Designing a nanobody against a bacterial transcriptional regulator

The nanobody covers a mostly helical surface of its target, a bacterial transcriptional regulator, where nonpolar side chains lie among charged and polar ones. All structures and binding effects here are computational estimates that only experiments could confirm.

Target sequence: MKDIDTKKSSITRLRKIEGQIKGIQRMVEEDKYCADILTQIVAAKSALNKVGGIILENYTKNCIKKDIIEGKDSEEAIQNLINIIIKYNN

Starting nanobody: QVQLVESGGGLVQAGGSLRLSCAASESGFIILRMGWFRQAPGPEREFVATINSDDGTTYYRNSVKGRFTISRDNAKNTVYLQMNNMKPEDTAVYYCAAVARNLIGPIRIYVYWGQGTQVTVSS

Predicted starting complex, target first:
């Protein structure tokens, strides 16, 4: 339920976002209405933020444990987690 | 919001012991991890200890390993820091921290801090 499920879910969501980005590129190339383009940009931004939340939750719960087992210093790993959470919420 | 209330700070002689407590209250959040940080005058807050709320795994800064123990109440949302064989270099304001996610909606991860409790170790 942990790393493997998160990996599969994240890849699936990122592939959908890739399609959204390509669609936005076509809208710009075709001179579509600016508000319609911006609406699709907002949707892609929201979708990417959801993927980031999933990955960050997994990082907090599982990946930091793996990093420490693989030799990272505990203090550094925890400080990095705190810093990235703060940056991500901006 | 997650609210954190520390207690148990104070003055202790070198070689002595002190136990800090941190009670978390939450509405609309799930706590993923809790821990303790400390800040002496001048330097940034430094990590002391952390405990994973899911599996109870603990990690410590090297300078406190073997002297400090982080634990949690089985009723959850309360963590303790048992500090033994204390040294003057342990003098600092100790802050409880929690990493939490929102309960409902798209996942967002937050860090919450307590107001801090002063710990002073005299020679």
């Amino acid at each position: 339920m942990k790393d493997i499920d998160t990996k599969k879910s994240s890849i699936t969501r990122l592939r959908k976002i890739e399609g959204q980005i390509k669609g936005i590129q076509r809208m710009v190339e075709e001179d579509k209405y600016c508000a319609d383009i911006l609406t699709q940009i907002v949707a892609a931004k929201s979708a990417l933020n959801k993927v980031g939340g999933i990955i960050l939750e997994n990082y907090t719960k599982n990946c930091i444990k793996k990093d420490i087992i693989e030799g990272k210093d505990s203090e550094e790993a925890i400080q990095n987690l705190i810093n990235i959470i703060i940056k991500y919420n901006n | 919001q997650v609210q954190l209330v520390e207690s148990g700070g104070g003055l202790v002689q070198a070689g002595g012991s002190l136990r800090l407590s941190c009670a978390a209250s939450e509405s609309g959040f799930i706590i993923l991890r809790m821990g303790w940080f400390r800040q002496a005058p001048g330097p940034e807050r430094e990590f002391v200890a952390t405990i994973n709320s899911d599996d109870g795994t603990t990690y410590y800064r090297n300078s406190v390993k073997g002297r400090f123990t982080i634990s949690r109440d089985n009723a959850k949302n309360t963590v303790y820091l048992q500090m033994n064989n204390m040294k003057p270099e342990d003098t600092a304001v100790y802050y409880c921290a929690a990493v939490a996610r929102n309960l409902i909606g798209p996942i967002r991860i937050y860090v919450y801090w307590g107001q801090g409790t002063q710990v002073t170790v005299s020679s």

Numbering runs sequentially along each chain, without an antibody numbering scheme. Residues belong to the binder unless marked as the target's, and CDR1 to CDR3 are its variable loops. Each variant is built on and compared with the reference, the best design so far, initially the starting nanobody.

Variant 1. In CDR2, Asp55 forms a salt bridge with target Lys65, and Tyr59 rests on target Ile68 and Ser74. In CDR3, Ile109 lies against target Leu56, Glu57 and Ile85, while Tyr110 grazes target Ile85 and Asn89. What do Asp55Pro, Tyr59Leu, Ile109Glu and Tyr110Asp do together? Prediction: They are expected to hurt greatly, and no reliable binding pose emerges. Losing a salt bridge and placing a carboxylate beside target Glu57 are plausible causes, though neither is isolated.

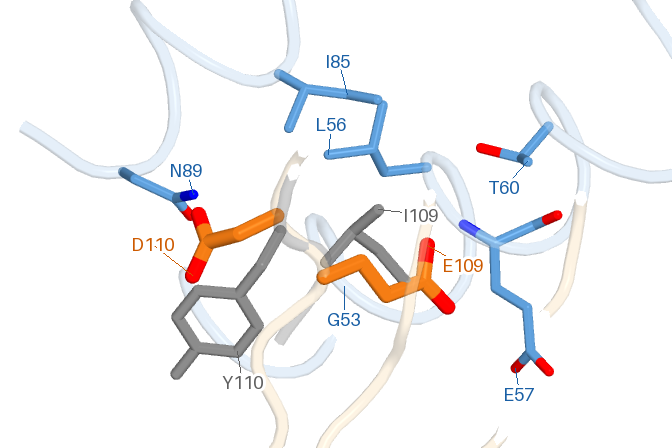
Ile109Glu and Tyr110Asp overlaid on the reference pose near target Leu56, Glu57, Ile85 and Asn89, with old side chains gray, new ones orange and target residues blue. In every panel, a dashed line is a polar contact in that particular model; only those that persist from model to model count as bonds in the text.

Variant 2. Val99 in CDR3 sits against target Thr60 and Ile85. How does Val99Gly fare? Prediction: The variant is predicted to bind far worse, with no dependable pose. Glycine probably leaves a gap in the nonpolar packing and may loosen the loop.

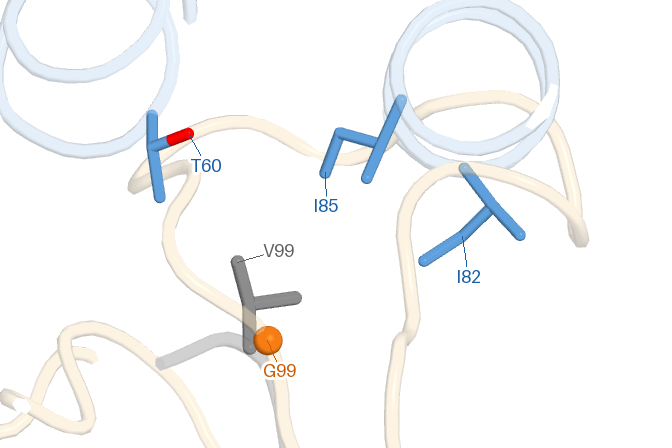
Val99Gly overlaid on the reference pose, with target Thr60, Ile82 and Ile85.

Variant 3. Arg33 in CDR1 hydrogen-bonds to the backbone of target Thr60, and Tyr59 covers target Ile68 and Ser74. What follows from Arg33Asn with Tyr59Glu? Prediction: The calculation strongly disfavors the pair and cannot place the binder with confidence. Glutamate may suit the nonpolar isoleucine poorly, but the shorter side chain at 33 could also contribute.

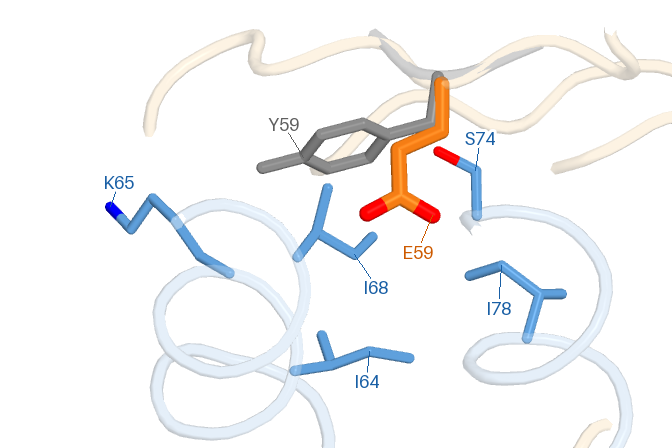
Tyr59Glu overlaid on the reference pose, with target Ile64, Ile68 and Ser74.

Variant 4. In CDR3, Val99 touches target Thr60 and Ile85, Ile109 touches target Leu56, Glu57 and Ile85, and Val111 touches target Ile82 and Ile85. Ile104 has no persistent contact. What is the effect of Val99Ile, Ile104Val, Ile109Val and Val111Leu? Prediction: The set is expected to help and becomes the reference. Ile99 additionally reaches target Leu81, and Leu111 meets target Ile82 and Ile86. Val109 keeps the same partners, including a backbone hydrogen bond to target Asn89, and Val104 stays clear. Elsewhere, framework Phe37 gains target Ile82, and Arg33 gains target Ile64. Fuller hydrophobic packing likely explains the group's benefit.

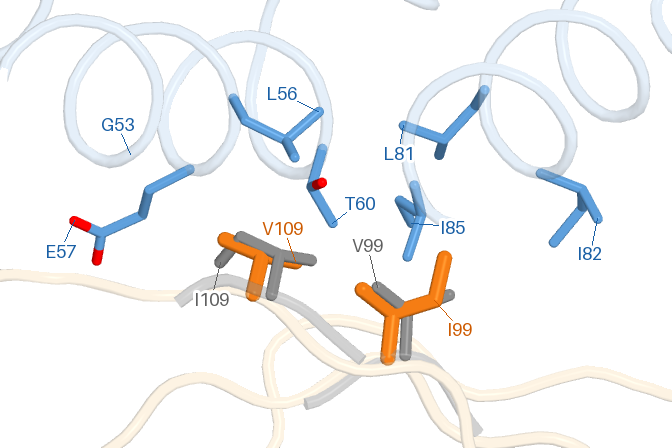
Ile109Val and Val99Ile with target Leu56, Glu57, Thr60, Leu81 and Ile85.

Variant 5. Ile30 in CDR1 makes no lasting contact, while Ile107 in CDR3 lies over target Gly53, Ile54 and Glu57. How do Ile30Arg and Ile107Tyr compare? Prediction: Modelled binding is about the same, so the reference stays. Arg30 finds no steady partner. Tyr107 adds packing on target Lys50 and a hydrogen bond to target Glu57, but Pro106 loses target Lys50 and Tyr59 loses target Ile64, perhaps cancelling the gain.

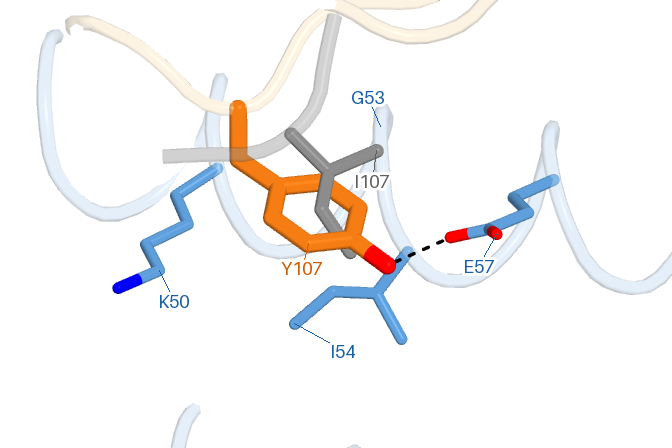
Ile107Tyr with target Lys50, Gly53, Ile54 and Glu57.

Variant 6. What does Ile107Tyr do alone, at that same site over target Gly53, Ile54 and Glu57? Prediction: The calculation is essentially indifferent. Tyrosine again hydrogen-bonds to target Glu57 and takes over target Lys50 from Pro106, which suggests an exchange of contacts without net benefit.

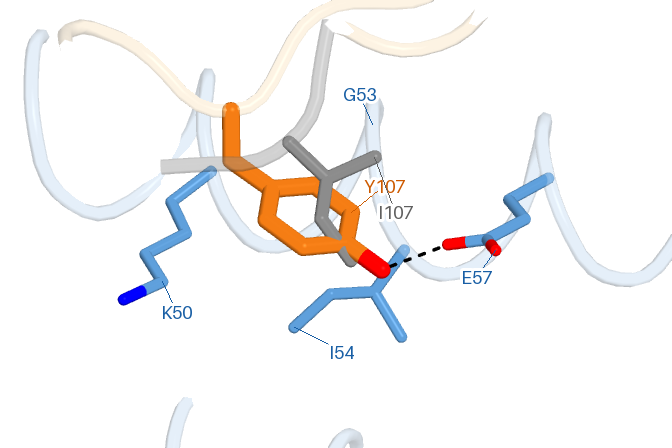
Ile107Tyr alone, beside target Lys50, Gly53, Ile54 and Glu57.

Variant 7. And what does Ile30Arg do alone, replacing a residue with no steady target partner? Prediction: Little change in binding is expected. Arg30 comes near the positively charged target Lys61, but solvent may screen any repulsion at this peripheral site.

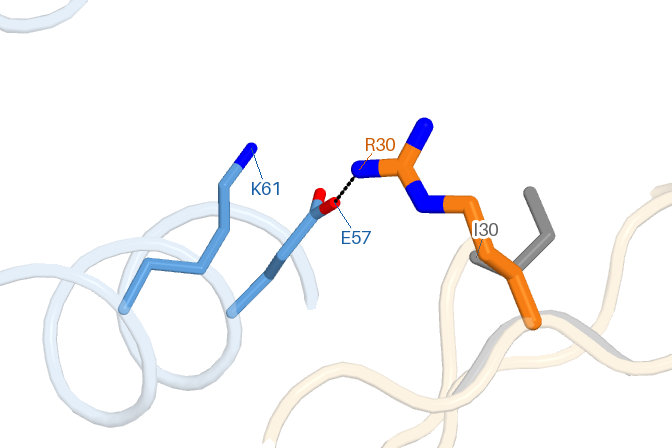
Ile30Arg with target Glu57 and Lys61.

Variant 8. Ile107 covers target Gly53, Ile54 and Glu57, and Leu111 nestles against target Ile82 and Ile86. What happens with Ile107Thr and Leu111Arg? Prediction: Much worse binding is predicted, without a trustworthy pose. Putting a charge among isoleucines is a likely cost, although threonine also removes nonpolar surface.

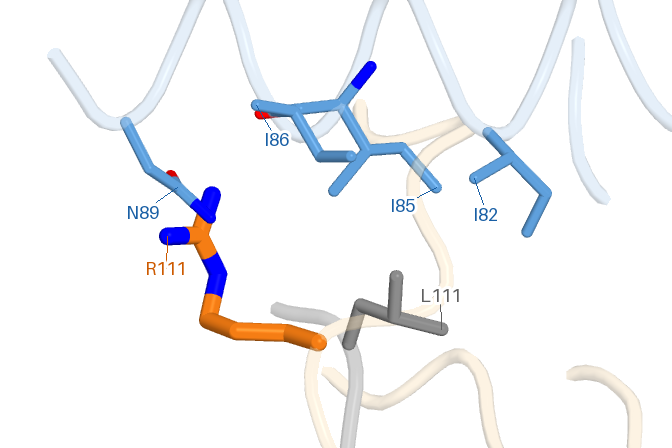
Leu111Arg overlaid on the reference pose, with target Ile82, Ile85 and Ile86.

Variant 9. Arg33 contacts target Thr60 and Ile64, Thr50 in CDR2 contacts target Ile78, and Tyr59 contacts target Ile64 and Ile68. Ile99 meets target Thr60, Leu81 and Ile85. How do Arg33His, Thr50Val, Tyr59Leu and Ile99Arg fare? Prediction: The combination is heavily disfavored by the calculation, and its placement is uncertain. Arginine seems ill suited to the hydrophobic site at 99, but the other substitutions may share the cost.

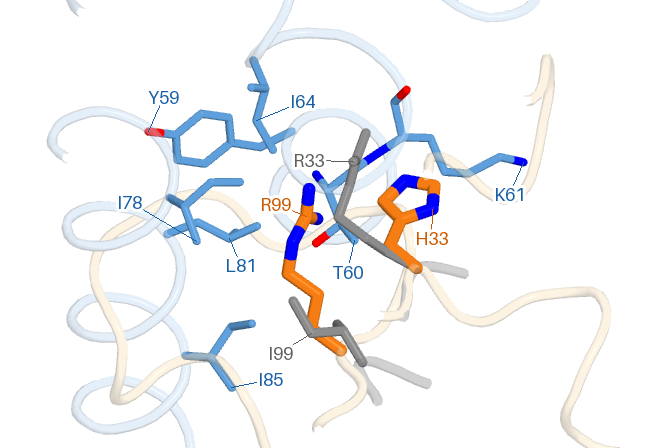
Ile99Arg and Arg33His overlaid on the reference pose, with target Thr60, Ile64, Leu81 and Ile85.

Variant 10. In CDR3, Arg108 has no stable contact, and Tyr110 only brushes target Ile85 and Asn89. What comes of Arg108Asn with Tyr110Gln? Prediction: The pair is expected neither to help nor to hurt. Gln110 hydrogen-bonds to target Asn89, which Asn108 grazes. Arg33 loses target Ile64 and Val109 loses target Ile85, possibly offsetting the new bond.

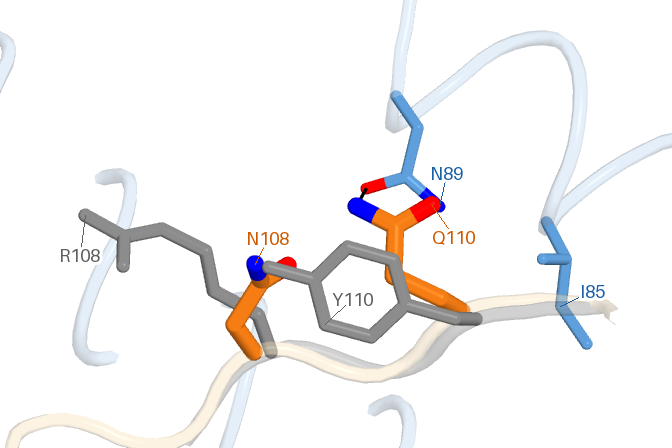
Tyr110Gln and Arg108Asn with target Ile85 and Asn89.

Variant 11. How does Tyr110Glu affect that light contact with target Ile85 and Asn89? Prediction: Computed binding holds roughly level. Glutamate skims the same residues, while Val109 loses target Ile85. Position 110 is probably exposed enough to accept a charge.

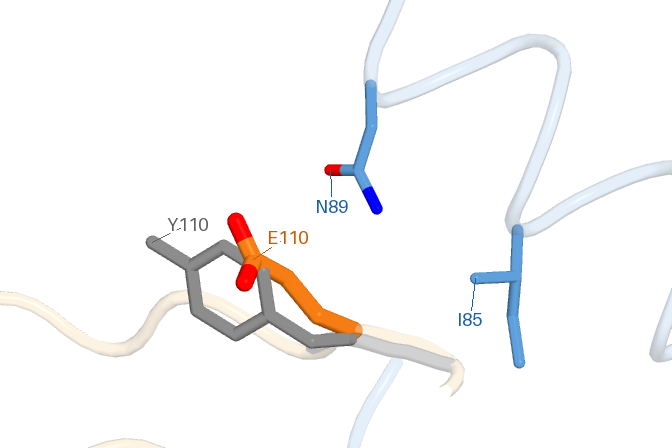
Tyr110Glu with target Ile85 and Asn89.

Variant 12. Asn52 in CDR2 hydrogen-bonds to the backbone of target Lys61. What does Asn52Phe do? Prediction: It is expected to hurt. The ring settles on target Ile64 and Lys65, and Asp54 gains a salt bridge to that lysine. However, the hydrogen bond disappears, Arg33 and Tyr59 both lose target Ile64, and framework Phe47 loses target Ser74. In this setting, the ring may displace useful contacts.

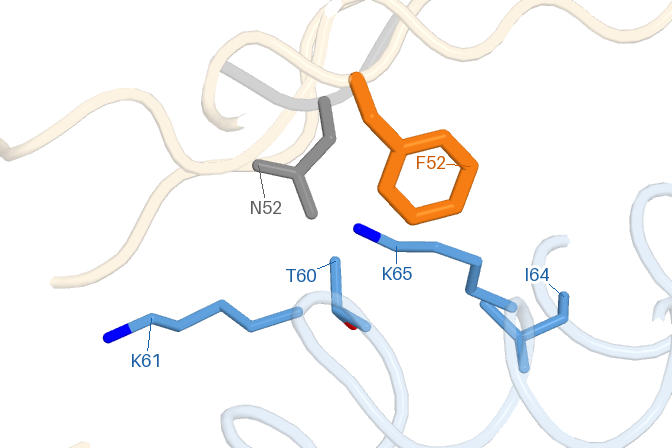
Asn52Phe with target Thr60, Lys61, Ile64 and Lys65.

Variant 13. Leu111 lies against target Ile82 and Ile86. What happens when Leu111Val restores the starting residue? Prediction: The variant is predicted to bind much worse and has no credible pose. Leucine's extra reach appears important here. The starting design accommodates valine, so the need may depend on the other CDR3 substitutions, such as the smaller Val109.

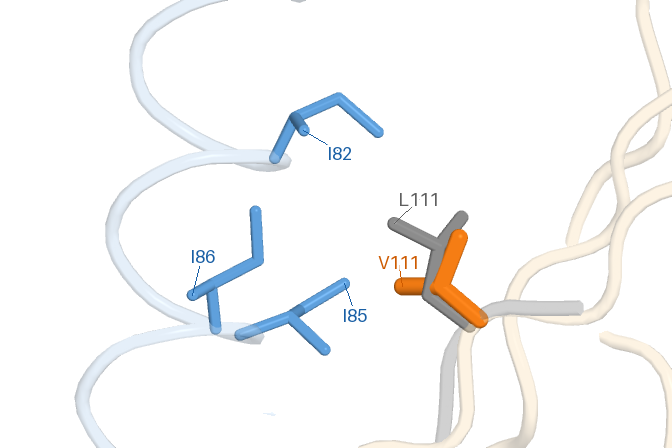
Leu111Val overlaid on the reference pose, with target Ile82, Ile85 and Ile86.

Variant 14. Pro106 in CDR3 leans on target Lys50, and Tyr110 skims target Ile85 and Asn89. How do Pro106Val and Tyr110Arg compare? Prediction: The calculation shows no real preference. Both new residues keep the old partners, although Arg33 loses target Ile64 and Val109 loses target Ile85. Position 110 appears to tolerate either charge.

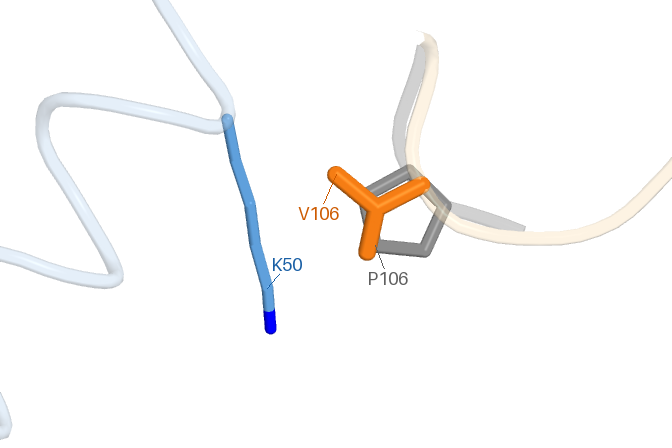
Pro106Val with target Lys50.

Variant 15. Arg33 bonds to the backbone of target Thr60 and rests on target Ile64. What is the effect of Arg33Met? Prediction: This substitution is favored by the calculation, and the variant becomes the reference. Met33 packs against target Thr60 and Ile78. Tyr59 shifts from target Ile64 to Ile78 and Ile99 gains target Ile82, while Thr50 and Phe47 each give up a contact. A flexible, uncharged side chain probably suits this largely nonpolar area better, even without the hydrogen bond.

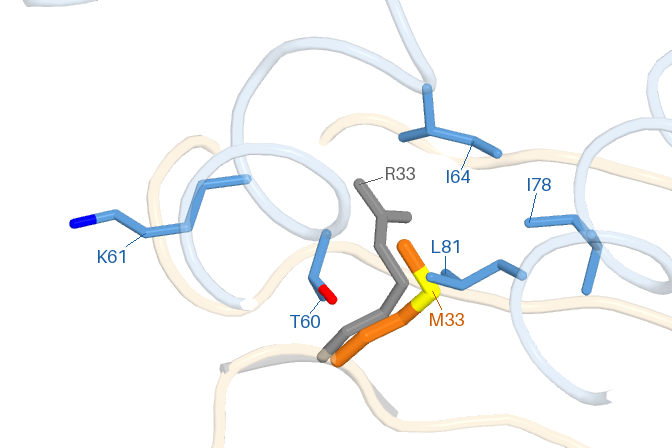
Arg33Met with target Thr60, Ile64 and Ile78.

Variant 16. In this reference, Asn52 only grazes target Thr60 and Lys61, and Arg108 hydrogen-bonds to target Asn89. What do Asn52Phe and Arg108Gln do together? Prediction: The variant is predicted to bind better and becomes the reference. Phe52 spans target Thr60, Ile64, Lys65 and Ile78, while Gln108 brushes target Asn49. Asp54 forms a salt bridge with target Lys65 and Thr50 regains target Ile78, though Met33 loses its packing. Unlike in variant 12, the ring has no hydrogen bond to sacrifice and may fit better beside methionine, but Arg108Gln could also contribute.

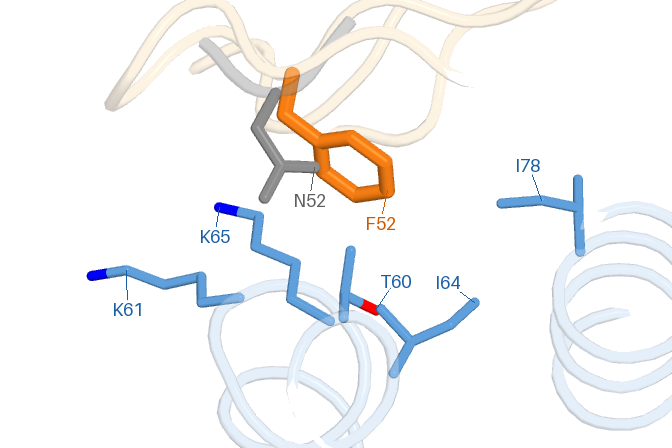
Asn52Phe with target Thr60, Ile64, Lys65 and Ile78.

Variant 17. Thr50 touches target Ile78, and Ile99 touches target Thr60, Leu81, Ile82 and Ile85. Asp54 pairs with target Lys65, and Arg101 in CDR3 with target Glu57. How do Thr50Ile, Asp54Glu, Ile99Leu and Arg101Lys fare? Prediction: They are expected to hurt substantially. Ile50 retains its partner, but Glu54 loses the salt bridge and Leu99 loses target Leu81 and Ile82. Lys101 keeps its salt bridge while approaching the like-charged target Lys61. Similar chemistry apparently does not guarantee a similar fit, though no single cause is established.

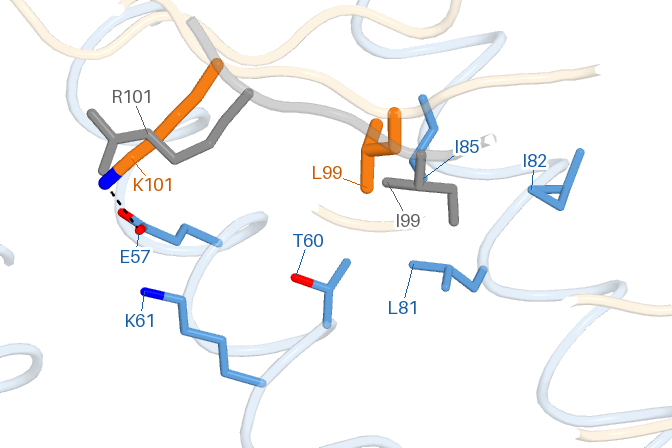
Ile99Leu and Arg101Lys with target Glu57, Lys61, Leu81, Ile82 and Ile85.

Variant 18. Leu32 in CDR1 lies on target Thr60 and Lys61, and Pro106 on target Lys50. What follows from Leu32Gly with Pro106His? Prediction: The calculation disfavors the pair. His106 adds a hydrogen bond to target Lys50, but Gly32 makes no steady contact and Phe52 loses target Thr60. The lost packing probably outweighs the new bond.

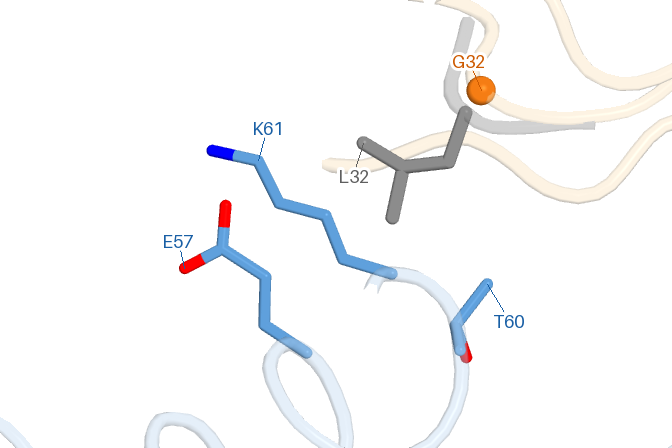
Leu32Gly with target Glu57, Thr60 and Lys61.

Variant 19. Leu32 meets target Thr60 and Lys61, and Tyr59 meets target Lys65, Ile68 and Ser74. Ile99 sits among target Thr60, Leu81, Ile82 and Ile85, and Tyr110 brushes target Ile85 and Asn89. What do Leu32Pro, Tyr59Asn, Ile99Phe and Tyr110His do? Prediction: Far worse binding is expected, and no convincing pose is found. Phenylalanine may crowd its site, while proline and asparagine may weaken packing; their effects cannot be separated.

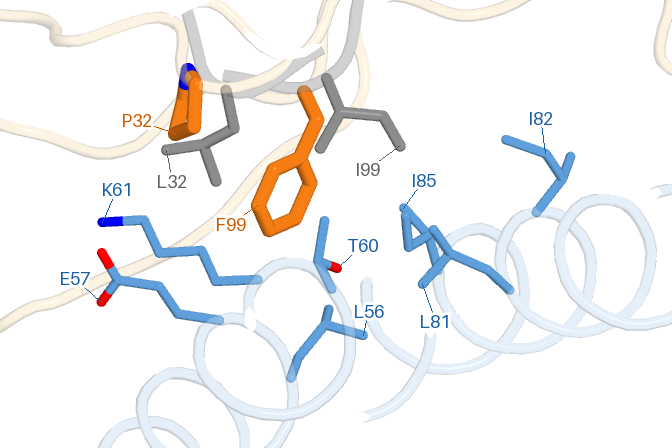
Ile99Phe and Leu32Pro overlaid on the reference pose, with target Thr60, Lys61, Leu81, Ile82 and Ile85.

The best design overall is variant 16, which carries Arg33Met, Asn52Phe, Val99Ile, Ile104Val, Arg108Gln, Ile109Val and Val111Leu. It is predicted to bind far better than the starting nanobody, with a confidently modelled interface.

Final nanobody: QVQLVESGGGLVQAGGSLRLSCAASESGFIILMMGWFRQAPGPEREFVATIFSDDGTTYYRNSVKGRFTISRDNAKNTVYLQMNNMKPEDTAVYYCAAIARNLVGPIQVYLYWGQGTQVTVSS

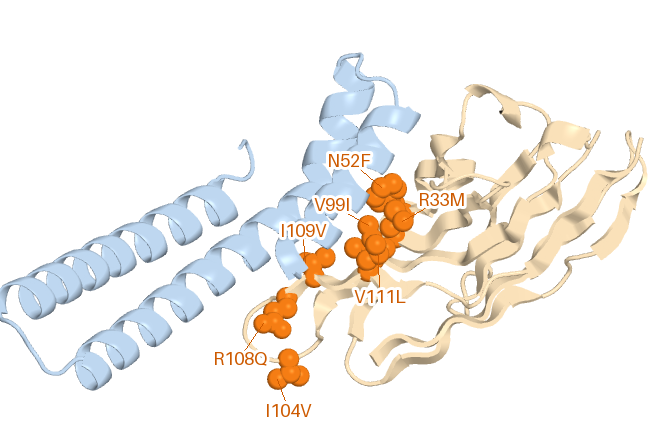
The final complex, with the target pale blue, the binder pale orange and side chains that differ from the start as orange spheres.

For this target, the predictions favor well-fitted nonpolar side chains over target Thr60, Ile64, Ile78, Leu81, Ile82, Ile85 and Ile86. Ile99 and Leu111 are central, supported by Leu32, Val109 and framework Phe37 and Phe47. Methionine is preferred to arginine at 33, and Phe52 is favored in the company of Met33 and Gln108. Around this core, the best model pairs Asp54 and Asp55 with target Lys65, Arg101 with target Glu57, and framework Arg61 with target Glu75.

The predictions argue against shrinking the side chains at 99 and 111. Variants that put charges at 99, 109 or 111, or replace Leu32 or Tyr59, also fare poorly, although always with other substitutions present. Positions 30 and 110 look tolerant, and extra hydrogen bonds at the rim bring no computed gain in the variants that make them.